# A nanobody against a bacterial YbjN domain-containing protein

Target, a YbjN domain-containing protein from bacteria: MITDFLHKCGDTDKEFVSENEWWVVSGSVKVQIFLTNMEENAELVVAANLFPYPEQNAEVNAYVLKLNGTLKLKGVSFGIRNQHLILSYIRPVQGLDPGELEWIIASIAVIADEYDDFLIEKFKL

Starting nanobody, numbered sequentially like the target: DVQLVESGGGLVQPGGSLRLSCAASGRTFSSLSFGWFRQAPGKEREFVVAIFPGGYAVDAVSLEGRFTISRDNAKNTVYLQINSLRPEDTAVYYCASNEKIGVINIKRVDYYDYWGQGTLVTVSS

Predicted starting complex, target first:
Amino acid sequence: MITDFLHKCGDTDKEFVSENEWWVVSGSVKVQIFLTNMEENAELVVAANLFPYPEQNAEVNAYVLKLNGTLKLKGVSFGIRNQHLILSYIRPVQGLDPGELEWIIASIAVIADEYDDFLIEKFKL
Amino acid sequence: DVQLVESGGGLVQPGGSLRLSCAASGRTFSSLSFGWFRQAPGKEREFVVAIFPGGYAVDAVSLEGRFTISRDNAKNTVYLQINSLRPEDTAVYYCASNEKIGVINIKRVDYYDYWGQGTLVTVSS
Repeated sequence: MITDFLHKCGDTDKEFVSENEWWVVSGSVKVQIFLTNMEENAELVVAANLFPYPEQNAEVNAYVLKLNGTLKLKGVSFGIRNQHLILSYIRPVQGLDPGELEWIIASIAVIADEYDDFLIEKFKL
Repeated sequence: DVQLVESGGGLVQPGGSLRLSCAASGRTFSSLSFGWFRQAPGKEREFVVAIFPGGYAVDAVSLEGRFTISRDNAKNTVYLQINSLRPEDTAVYYCASNEKIGVINIKRVDYYDYWGQGTLVTVSS
């Protein structure tokens, strides 16, 4: 389903890494899509790295935690992974339809694009 | 080819509401993705909101949910509901469309194949 969806996508820069991992790239926005396993209980993970974040900044952490608590992120949340500040969305793969997948990827991409440079400038990162 | 004609722009007061329409003709309406963009004087055209063929929508986070897109497949029309209008919303509003899913590129002007001529919204200060 995900592979077939991405083949039909109008986005041009796609990377098909394996049967359970893909990337979609446009300019500075790079979105990872992967399954946590290949079983029926697998979860879909859609994530974007915003910027390197090897040393945490208390003001940035407080700001993004507050954003996680708002309705503005539509189920997307900030986090820290592999020394990057990231955005992610996680859900069970069961019951996923192409429209939901489309919406999740687009939401991550829009939010990542809006906050990437904003946070760097606001906190002088 | 698809033809798009926007209407409903005008002069409104701050705090007011306005509904823009985009009439589409030429190709199968129900298979198209649509977006609304706006261009303030001296600025580049910026993304406002998009709607996919399945009815899911993604909006610019910075606009705080004040812009709602909808589609009426029976009337071949896309709408933009604008609430809580502010002087900074003054712009020419453009309807755009394409036949393919540009999921990660939904904010990019160059990924939309068809454009209307725009409708001016002026918010008095």

All structures and changes in binding described here were computed, and none was checked by experiment.

## CDR3 and CDR2 along the target's helices

Replacing Val103 with Pro in the binder's CDR3 was a predicted upgrade to binding. The valine had rested against target Glu102 and Ile105 and made a backbone hydrogen bond to target Asp11. Proline lost that bond but kept the side-chain contacts and also reached target Phe5 and Ala106. Its ring restricts the backbone, so it may have steadied the loop while covering more nonpolar surface. This variant became the working design.

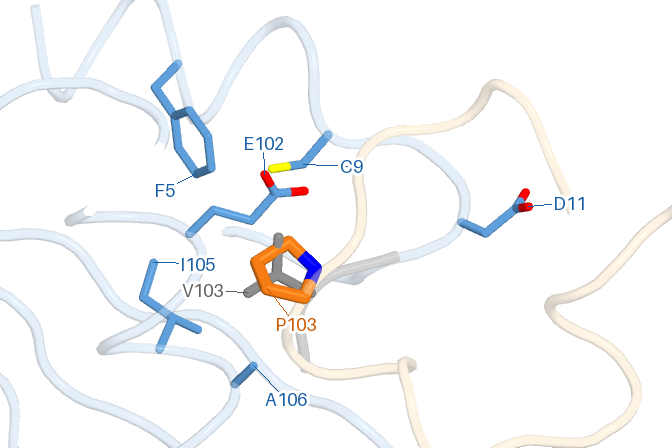
Binder Val103 to Pro near target Phe5, Asp11, Glu102, Ile105 and Ala106, with the old side chain gray, the new one orange and target residues blue. These views use one predicted model apiece and draw its polar contacts as dashes; the description keeps to bonds found in a majority of the models.

With Tyr56 to Pro and Val58 to Ala, both in CDR2, the binder was predicted to bind far less readily. Tyr56 had covered target Gly99, Glu100 and Trp103, and Val58 had lain against target Ala106 and Val110. The variant could not be placed reliably on the target, so its contacts were unknown. Both replacements shrank side chains that met the helix, and proline may also have bent the loop. The pair was dropped.

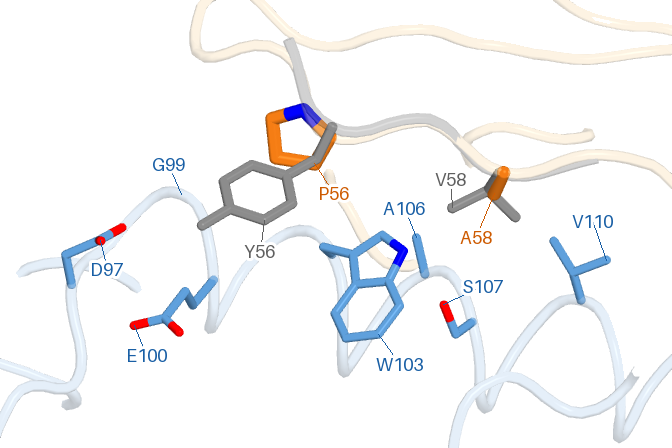
Binder Tyr56 to Pro and Val58 to Ala, overlaid on the earlier design's pose, near target Gly99, Glu100, Trp103, Ala106 and Val110.

Tyr56 to Ile in CDR2, together with Lys100 to Glu in CDR3, seemed to hurt predicted binding badly. Again no dependable binding position emerged. Isoleucine lacks the flat ring that had met target Trp103. In the working design, binder Lys100 formed a salt bridge with target Asp11, where a glutamate would be expected to repel. Either loss could have mattered, and neither replacement was kept.

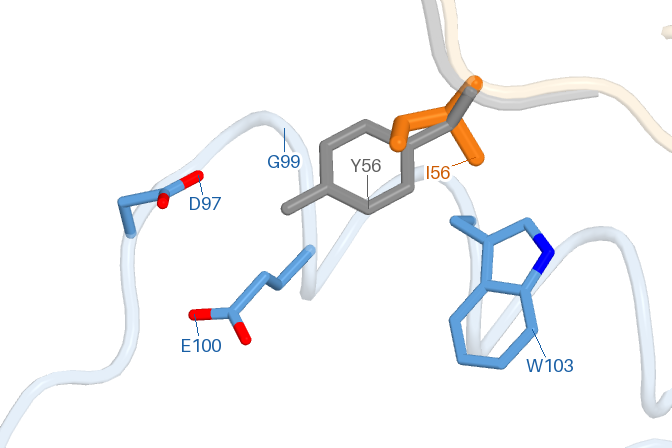
Binder Tyr56 to Ile, superposed on the earlier design's pose, beside target Asp97, Gly99, Glu100 and Trp103.

Phe52 to His in CDR2 and Ile101 to Gln in CDR3 amounted to a large predicted downgrade. Phe52 had sat against target Glu102 and Ala106. Ile101 had touched target Phe5, Lys8 and Cys9, its backbone hydrogen-bonded to that of target Gly10. The variant's placement was too uncertain to show new contacts. Making both side chains more polar may have weakened the packing, but their effects could not be separated. The working design stayed as it was.

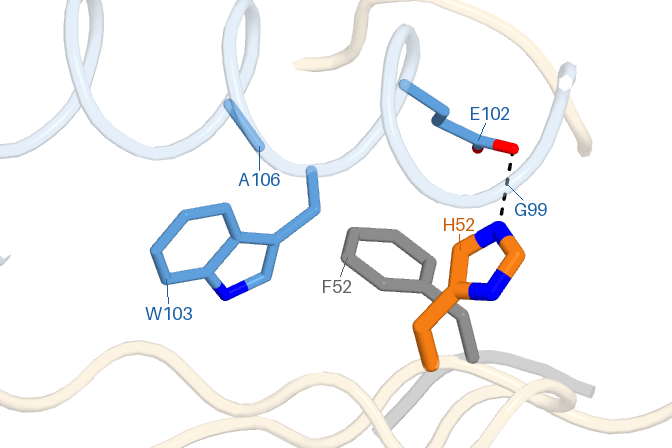
Binder Phe52 to His beside target Gly99, Glu102, Trp103 and Ala106.

## The rim of the interface

Given Gly54 to Ser in CDR2, plus Asn98 to Ser and Gly102 to Asn in CDR3, the binder was expected to bind more readily. Ser54 brushed target Gly99, where glycine had made no lasting contact, and binder position 98 had no consistent contact before or after. Gly102 had grazed only target Gly10, whereas Asn102 lightly met the loop from target Cys9 to Thr12. Binder Val58 lost touch with target Val110. These faint contacts did not explain the gain, though replacing glycines may have made the loops less floppy. All three replacements entered the working design.

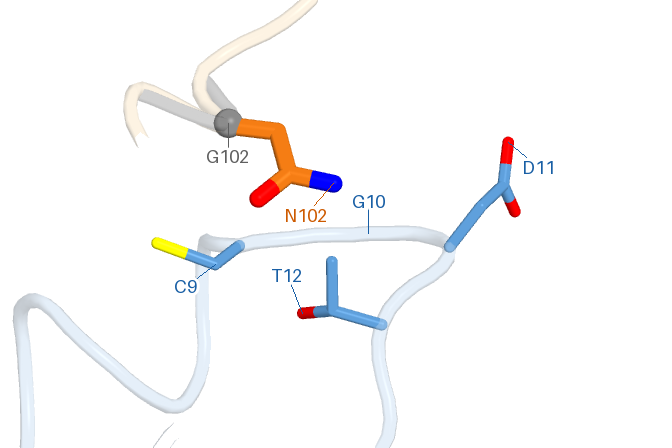
Binder Gly102 to Asn next to target Cys9, Gly10, Asp11 and Thr12.

Ser54 to Asn and Tyr56 to Val, both in CDR2, appeared to do great harm to modelled binding. Asn54 gained a hydrogen bond to target Glu102. Val56 still met target Gly99 and Trp103 but no longer reached Glu100. Binder Val58 shifted from target Ser107 to Val110, while binder Val61 left target Tyr115 and binder Ile101 left target Phe5. A short branched side chain may have been a poor substitute for the tyrosine ring, although Asn54 could have contributed. The variant was set aside.

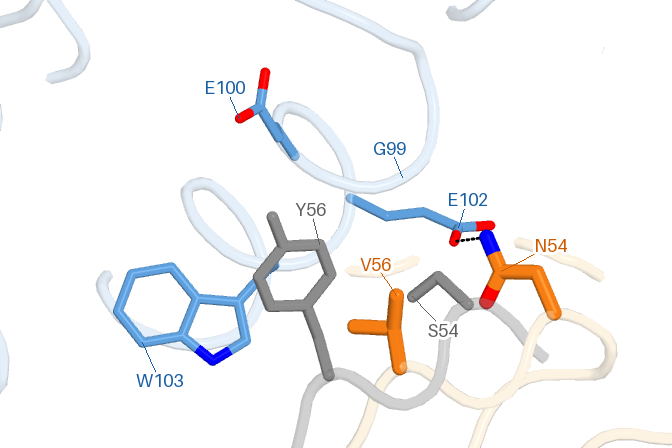
Binder Tyr56 to Val and Ser54 to Asn near target Gly99, Glu100, Glu102 and Trp103.

## The groove between strands and helix

Ile104 to Leu and Lys107 to Asn in CDR3 made a predicted upgrade. Ile104 had nestled against target Val24, Val25, Ser26, Val29 and Val31 on the strands. Leucine kept those contacts and also reached target Ile105 on the helix, so its branching may have suited this largely hydrophobic groove better. Asn107 stayed against target Val110 and met target Asp113 with a hydrogen bond in place of lysine's salt bridge. Nearby, binder Ile101 gained contact with target Cys9, and binder Asn102 bonded to the backbone of target Gly10. Both replacements were carried forward, with the credit undivided.

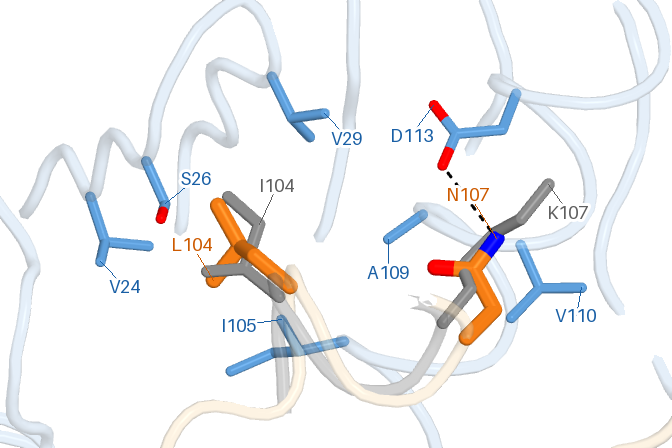
Binder Ile104 to Leu and Lys107 to Asn among target Val24, Ser26, Val29, Ile105, Val110 and Asp113.

After Val58 to Ile in CDR2 and Pro103 to Ser in CDR3, the binder was predicted to bind less readily. Val58 had contacted target Ala106 and Ser107, while the larger isoleucine met Trp103, Ala106 and Val110. Ser103 only skimmed target Glu102 and Ala106, giving up proline's contacts with target Phe5 and Ile105. Binder Ile101 also came away from target Phe5 and Cys9, and framework Phe47 from target Val110. A looser CDR3 was a plausible cause, though Ile58 may have shared in it. Neither replacement was retained.

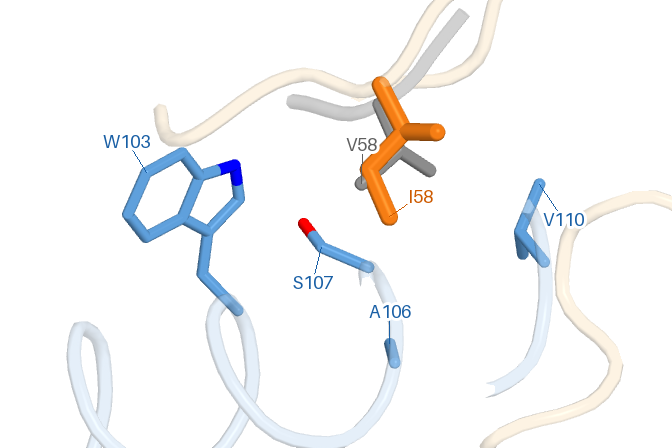
Binder Val58 to Ile beside target Trp103, Ala106, Ser107 and Val110.

The CDR3 combination of Pro103 to Gly, Leu104 to Arg and Ile106 to Leu seemed to hurt predicted binding severely. Gly103 traded all of proline's packing for a backbone hydrogen bond to target Glu102. Arg104 formed a salt bridge with target Asp11 and bonded to the backbone of target Asp13 and Val25, but lost target Val29 and Val31. Leu106 lacked even isoleucine's light contact with target Ala106 and Val110. Binder Phe47, Val58 and Ile101 lost contacts too. The new polar bonds probably could not pay for a more flexible loop and a partly vacated groove, and the variant was discarded.

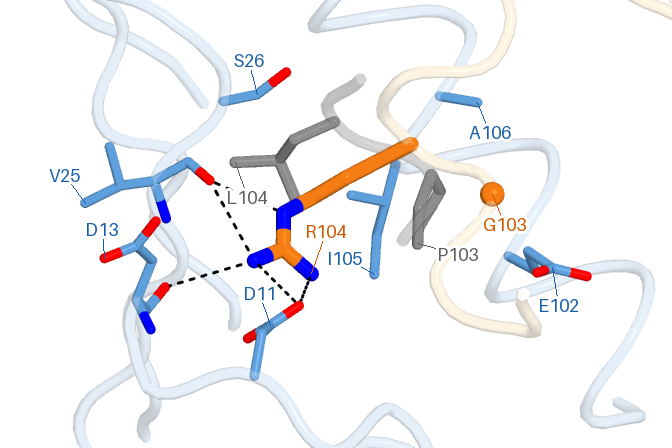
Binder Leu104 to Arg and Pro103 to Gly near target Asp11, Asp13, Val25, Ser26, Glu102 and Ile105.

## CDR2 beside target Trp103

Ser54 to Asp, Tyr56 to Leu and Ala57 to Val added up to a steep downgrade in predicted binding. Asp54 put a negative charge close to target Glu102. Leu56 touched target Glu102 and Trp103 but left Gly99 and Glu100 uncovered. Val57 merely grazed target Trp103, without the backbone hydrogen bond that alanine had made to it. Farther off, binder Arg108 gained a salt bridge with target Asp113, while binder Leu104 lost target Val29. Repulsion, the missing ring and the lost bond were all plausible causes. The working design was unchanged.

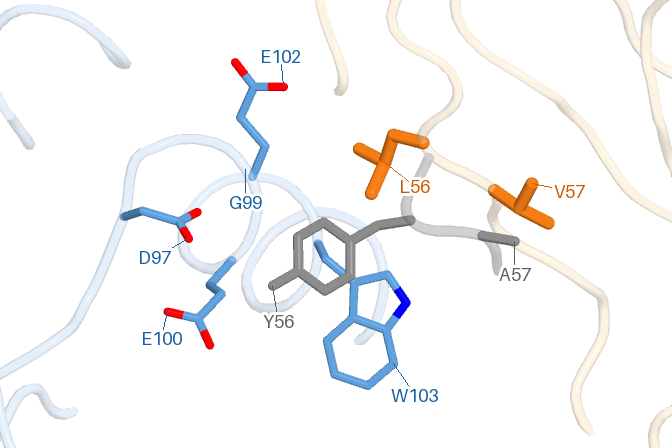
Binder Tyr56 to Leu and Ala57 to Val near target Gly99, Glu100, Glu102 and Trp103.

## CDR3 between target Phe5 and Ser26

Carrying Pro103 to Val and Asn105 to Phe, the binder was expected to bind much less readily. Val103 made a backbone hydrogen bond to target Glu102 but none of proline's side-chain contacts. Phe105 exchanged asparagine's hydrogen bond to target Ser26 for contact with Thr12, Val24, Ser26 and Ala109. Binder Ile101 lost target Phe5 and Cys9, along with its backbone bond to Gly10. The bulky ring and the absence of proline may together have displaced the loop. The pair was not kept.

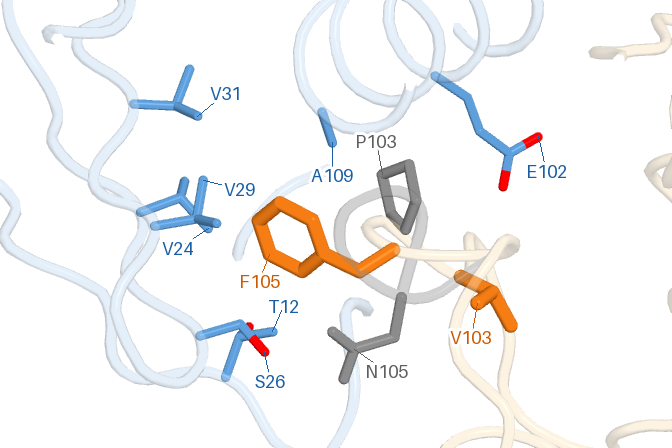
Binder Pro103 to Val and Asn105 to Phe near target Thr12, Val24, Ser26, Glu102 and Ala109.

Ile101 to Tyr with Ile106 to Trp, both in CDR3, appeared to hurt modelled binding. Tyr101 kept isoleucine's contacts, added target Lys8 and hydrogen-bonded to target Glu102. Trp106 settled against target Ala106, which isoleucine had only brushed. CDR2 also gained hydrogen bonds, but binder Val61 lost target Tyr115 and binder Leu104 lost target Val25. With so much gained, the contacts did not clearly account for the decline. The variant was dropped.

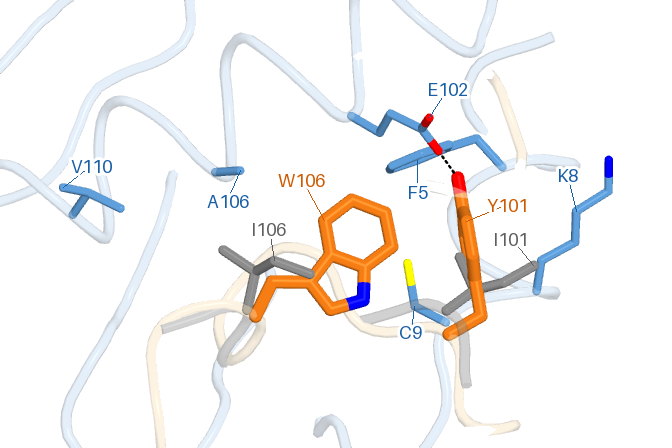
Binder Ile101 to Tyr and Ile106 to Trp near target Phe5, Lys8, Cys9, Glu102, Ala106 and Val110.

Ile101 to Thr alone was a roughly neutral replacement for predicted binding. Threonine gave up packing against target Phe5 and Cys9 and hydrogen-bonded to the backbone of target Lys8 and Gly10. Binder Asn102 moved its bond from the backbone of target Gly10 to that of Asp11, and binder Pro103 shifted from target Phe5 to Cys9. Polar contacts apparently made up for nonpolar ones here, so touching Phe5 did not seem essential. The working design kept isoleucine.

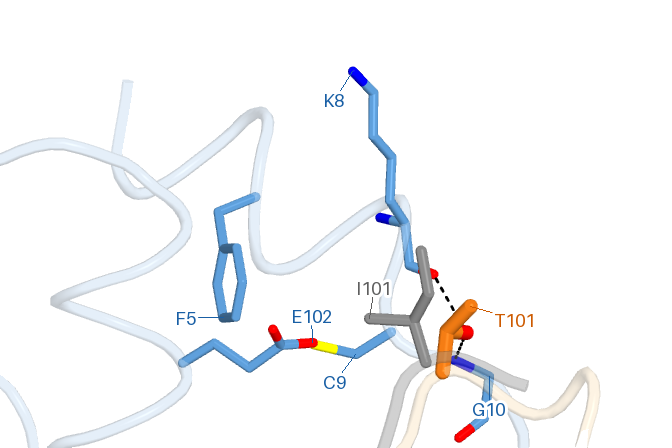
Binder Ile101 to Thr beside target Phe5, Lys8, Cys9, Gly10 and Glu102.

With Lys100 to Arg and Asn105 to Leu in CDR3, the binder was predicted to bind about as before. Arg100 formed a salt bridge with target Asp11, which lysine only grazed in this working design. Leu105 leaned on target Ser26 instead of hydrogen-bonding to it. Either both changes mattered little or they offset each other, but the design could evidently do without that hydrogen bond. Neither was adopted.

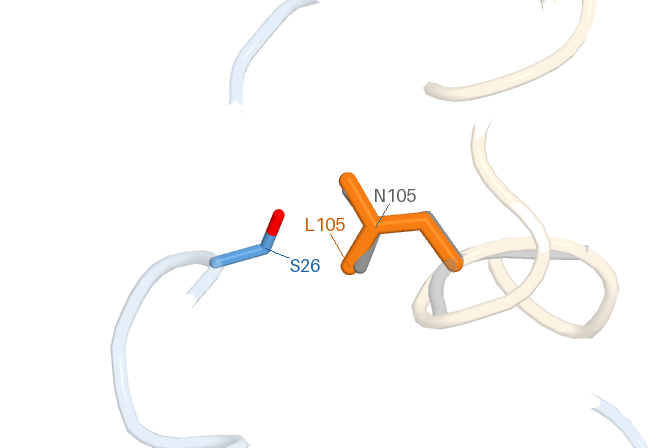
Binder Asn105 to Leu next to target Ser26.

The Pro103 to Val change, made alone, seemed to hurt predicted binding. Of proline's partners, valine kept only target Ile105. Binder Ile101 lost target Phe5, binder Asn102 lost its bond to target Gly10, and binder Leu104 lost target Ile105 while gaining Thr12. These shifts supported the idea that proline organized its neighbours. The decline was smaller than when Phe105 accompanied the valine, suggesting that the phenylalanine had added a cost. Proline stayed.

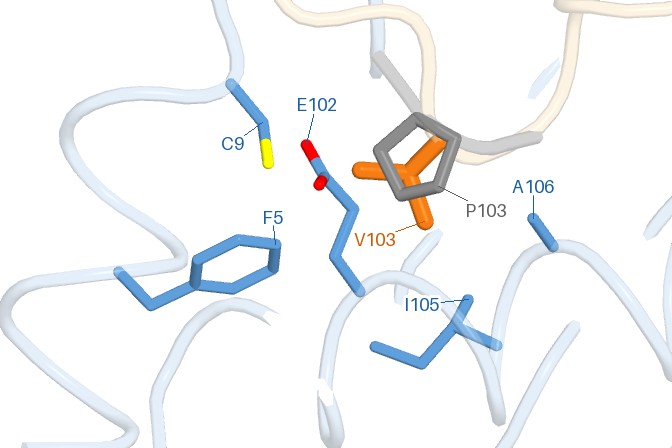
Binder Pro103 to Val near target Phe5, Cys9, Glu102, Ile105 and Ala106.

## The whole interface

The best design overall carried Gly54 to Ser, Asn98 to Ser, Gly102 to Asn, Val103 to Pro, Ile104 to Leu and Lys107 to Asn. It was predicted to bind far better than the starting nanobody, with a confidently modelled interface.

Its sequence was: DVQLVESGGGLVQPGGSLRLSCAASGRTFSSLSFGWFRQAPGKEREFVVAIFPSGYAVDAVSLEGRFTISRDNAKNTVYLQINSLRPEDTAVYYCASSEKINPLNINRVDYYDYWGQGTLVTVSS

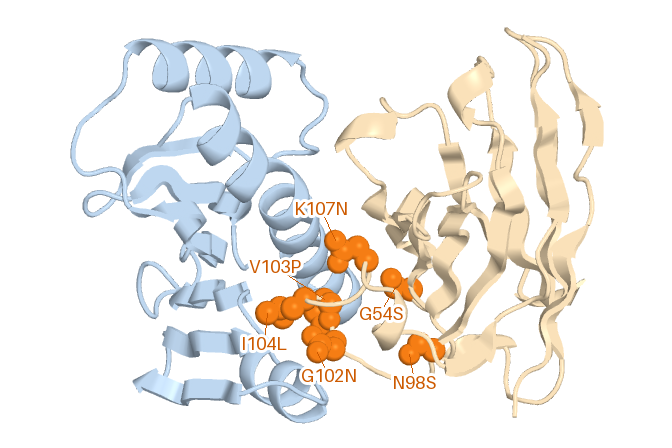
The whole final complex, with the target pale blue, the binder pale orange and side chains that differ from the start as orange spheres.

The predictions favored a CDR3 that fitted closely between the target's helices and strands. Proline at binder position 103 had the clearest support, since it was tested alone against valine in both directions. Binder position 104 appeared to suit an aliphatic side chain, with leucine spanning the strand valines and target Ile105. Around this core, binder Asn102 bonded to target Gly10 and Ser26, and binder Asn107 to target Asp113. Binder position 101 accepted isoleucine or threonine, both bonded to the backbone of target Gly10. Arg100 and Leu105 were tolerated as a pair.

Along the helix, the favored binder kept aromatic Phe52 and Tyr56 around target Trp103, a small Ala57 whose backbone bonded to that tryptophan, and Val58 against target Ala106. Every variant lacking Tyr56 fared far worse in the predictions, though each carried other replacements. In the framework, which was never varied, Phe47 met target Val110, and the backbones of Val61 and Ser62 bonded to target Glu114.

On the evidence of combined replacements, the predictions argued against acidic side chains near target Asp11 or Glu102, histidine at binder position 52, and glycine or serine at 103. They also disfavored arginine in the hydrophobic groove and added aromatic bulk in CDR3. New hydrogen bonds and salt bridges did not rescue predicted binding when the packing around binder positions 56, 103 and 104 was disturbed.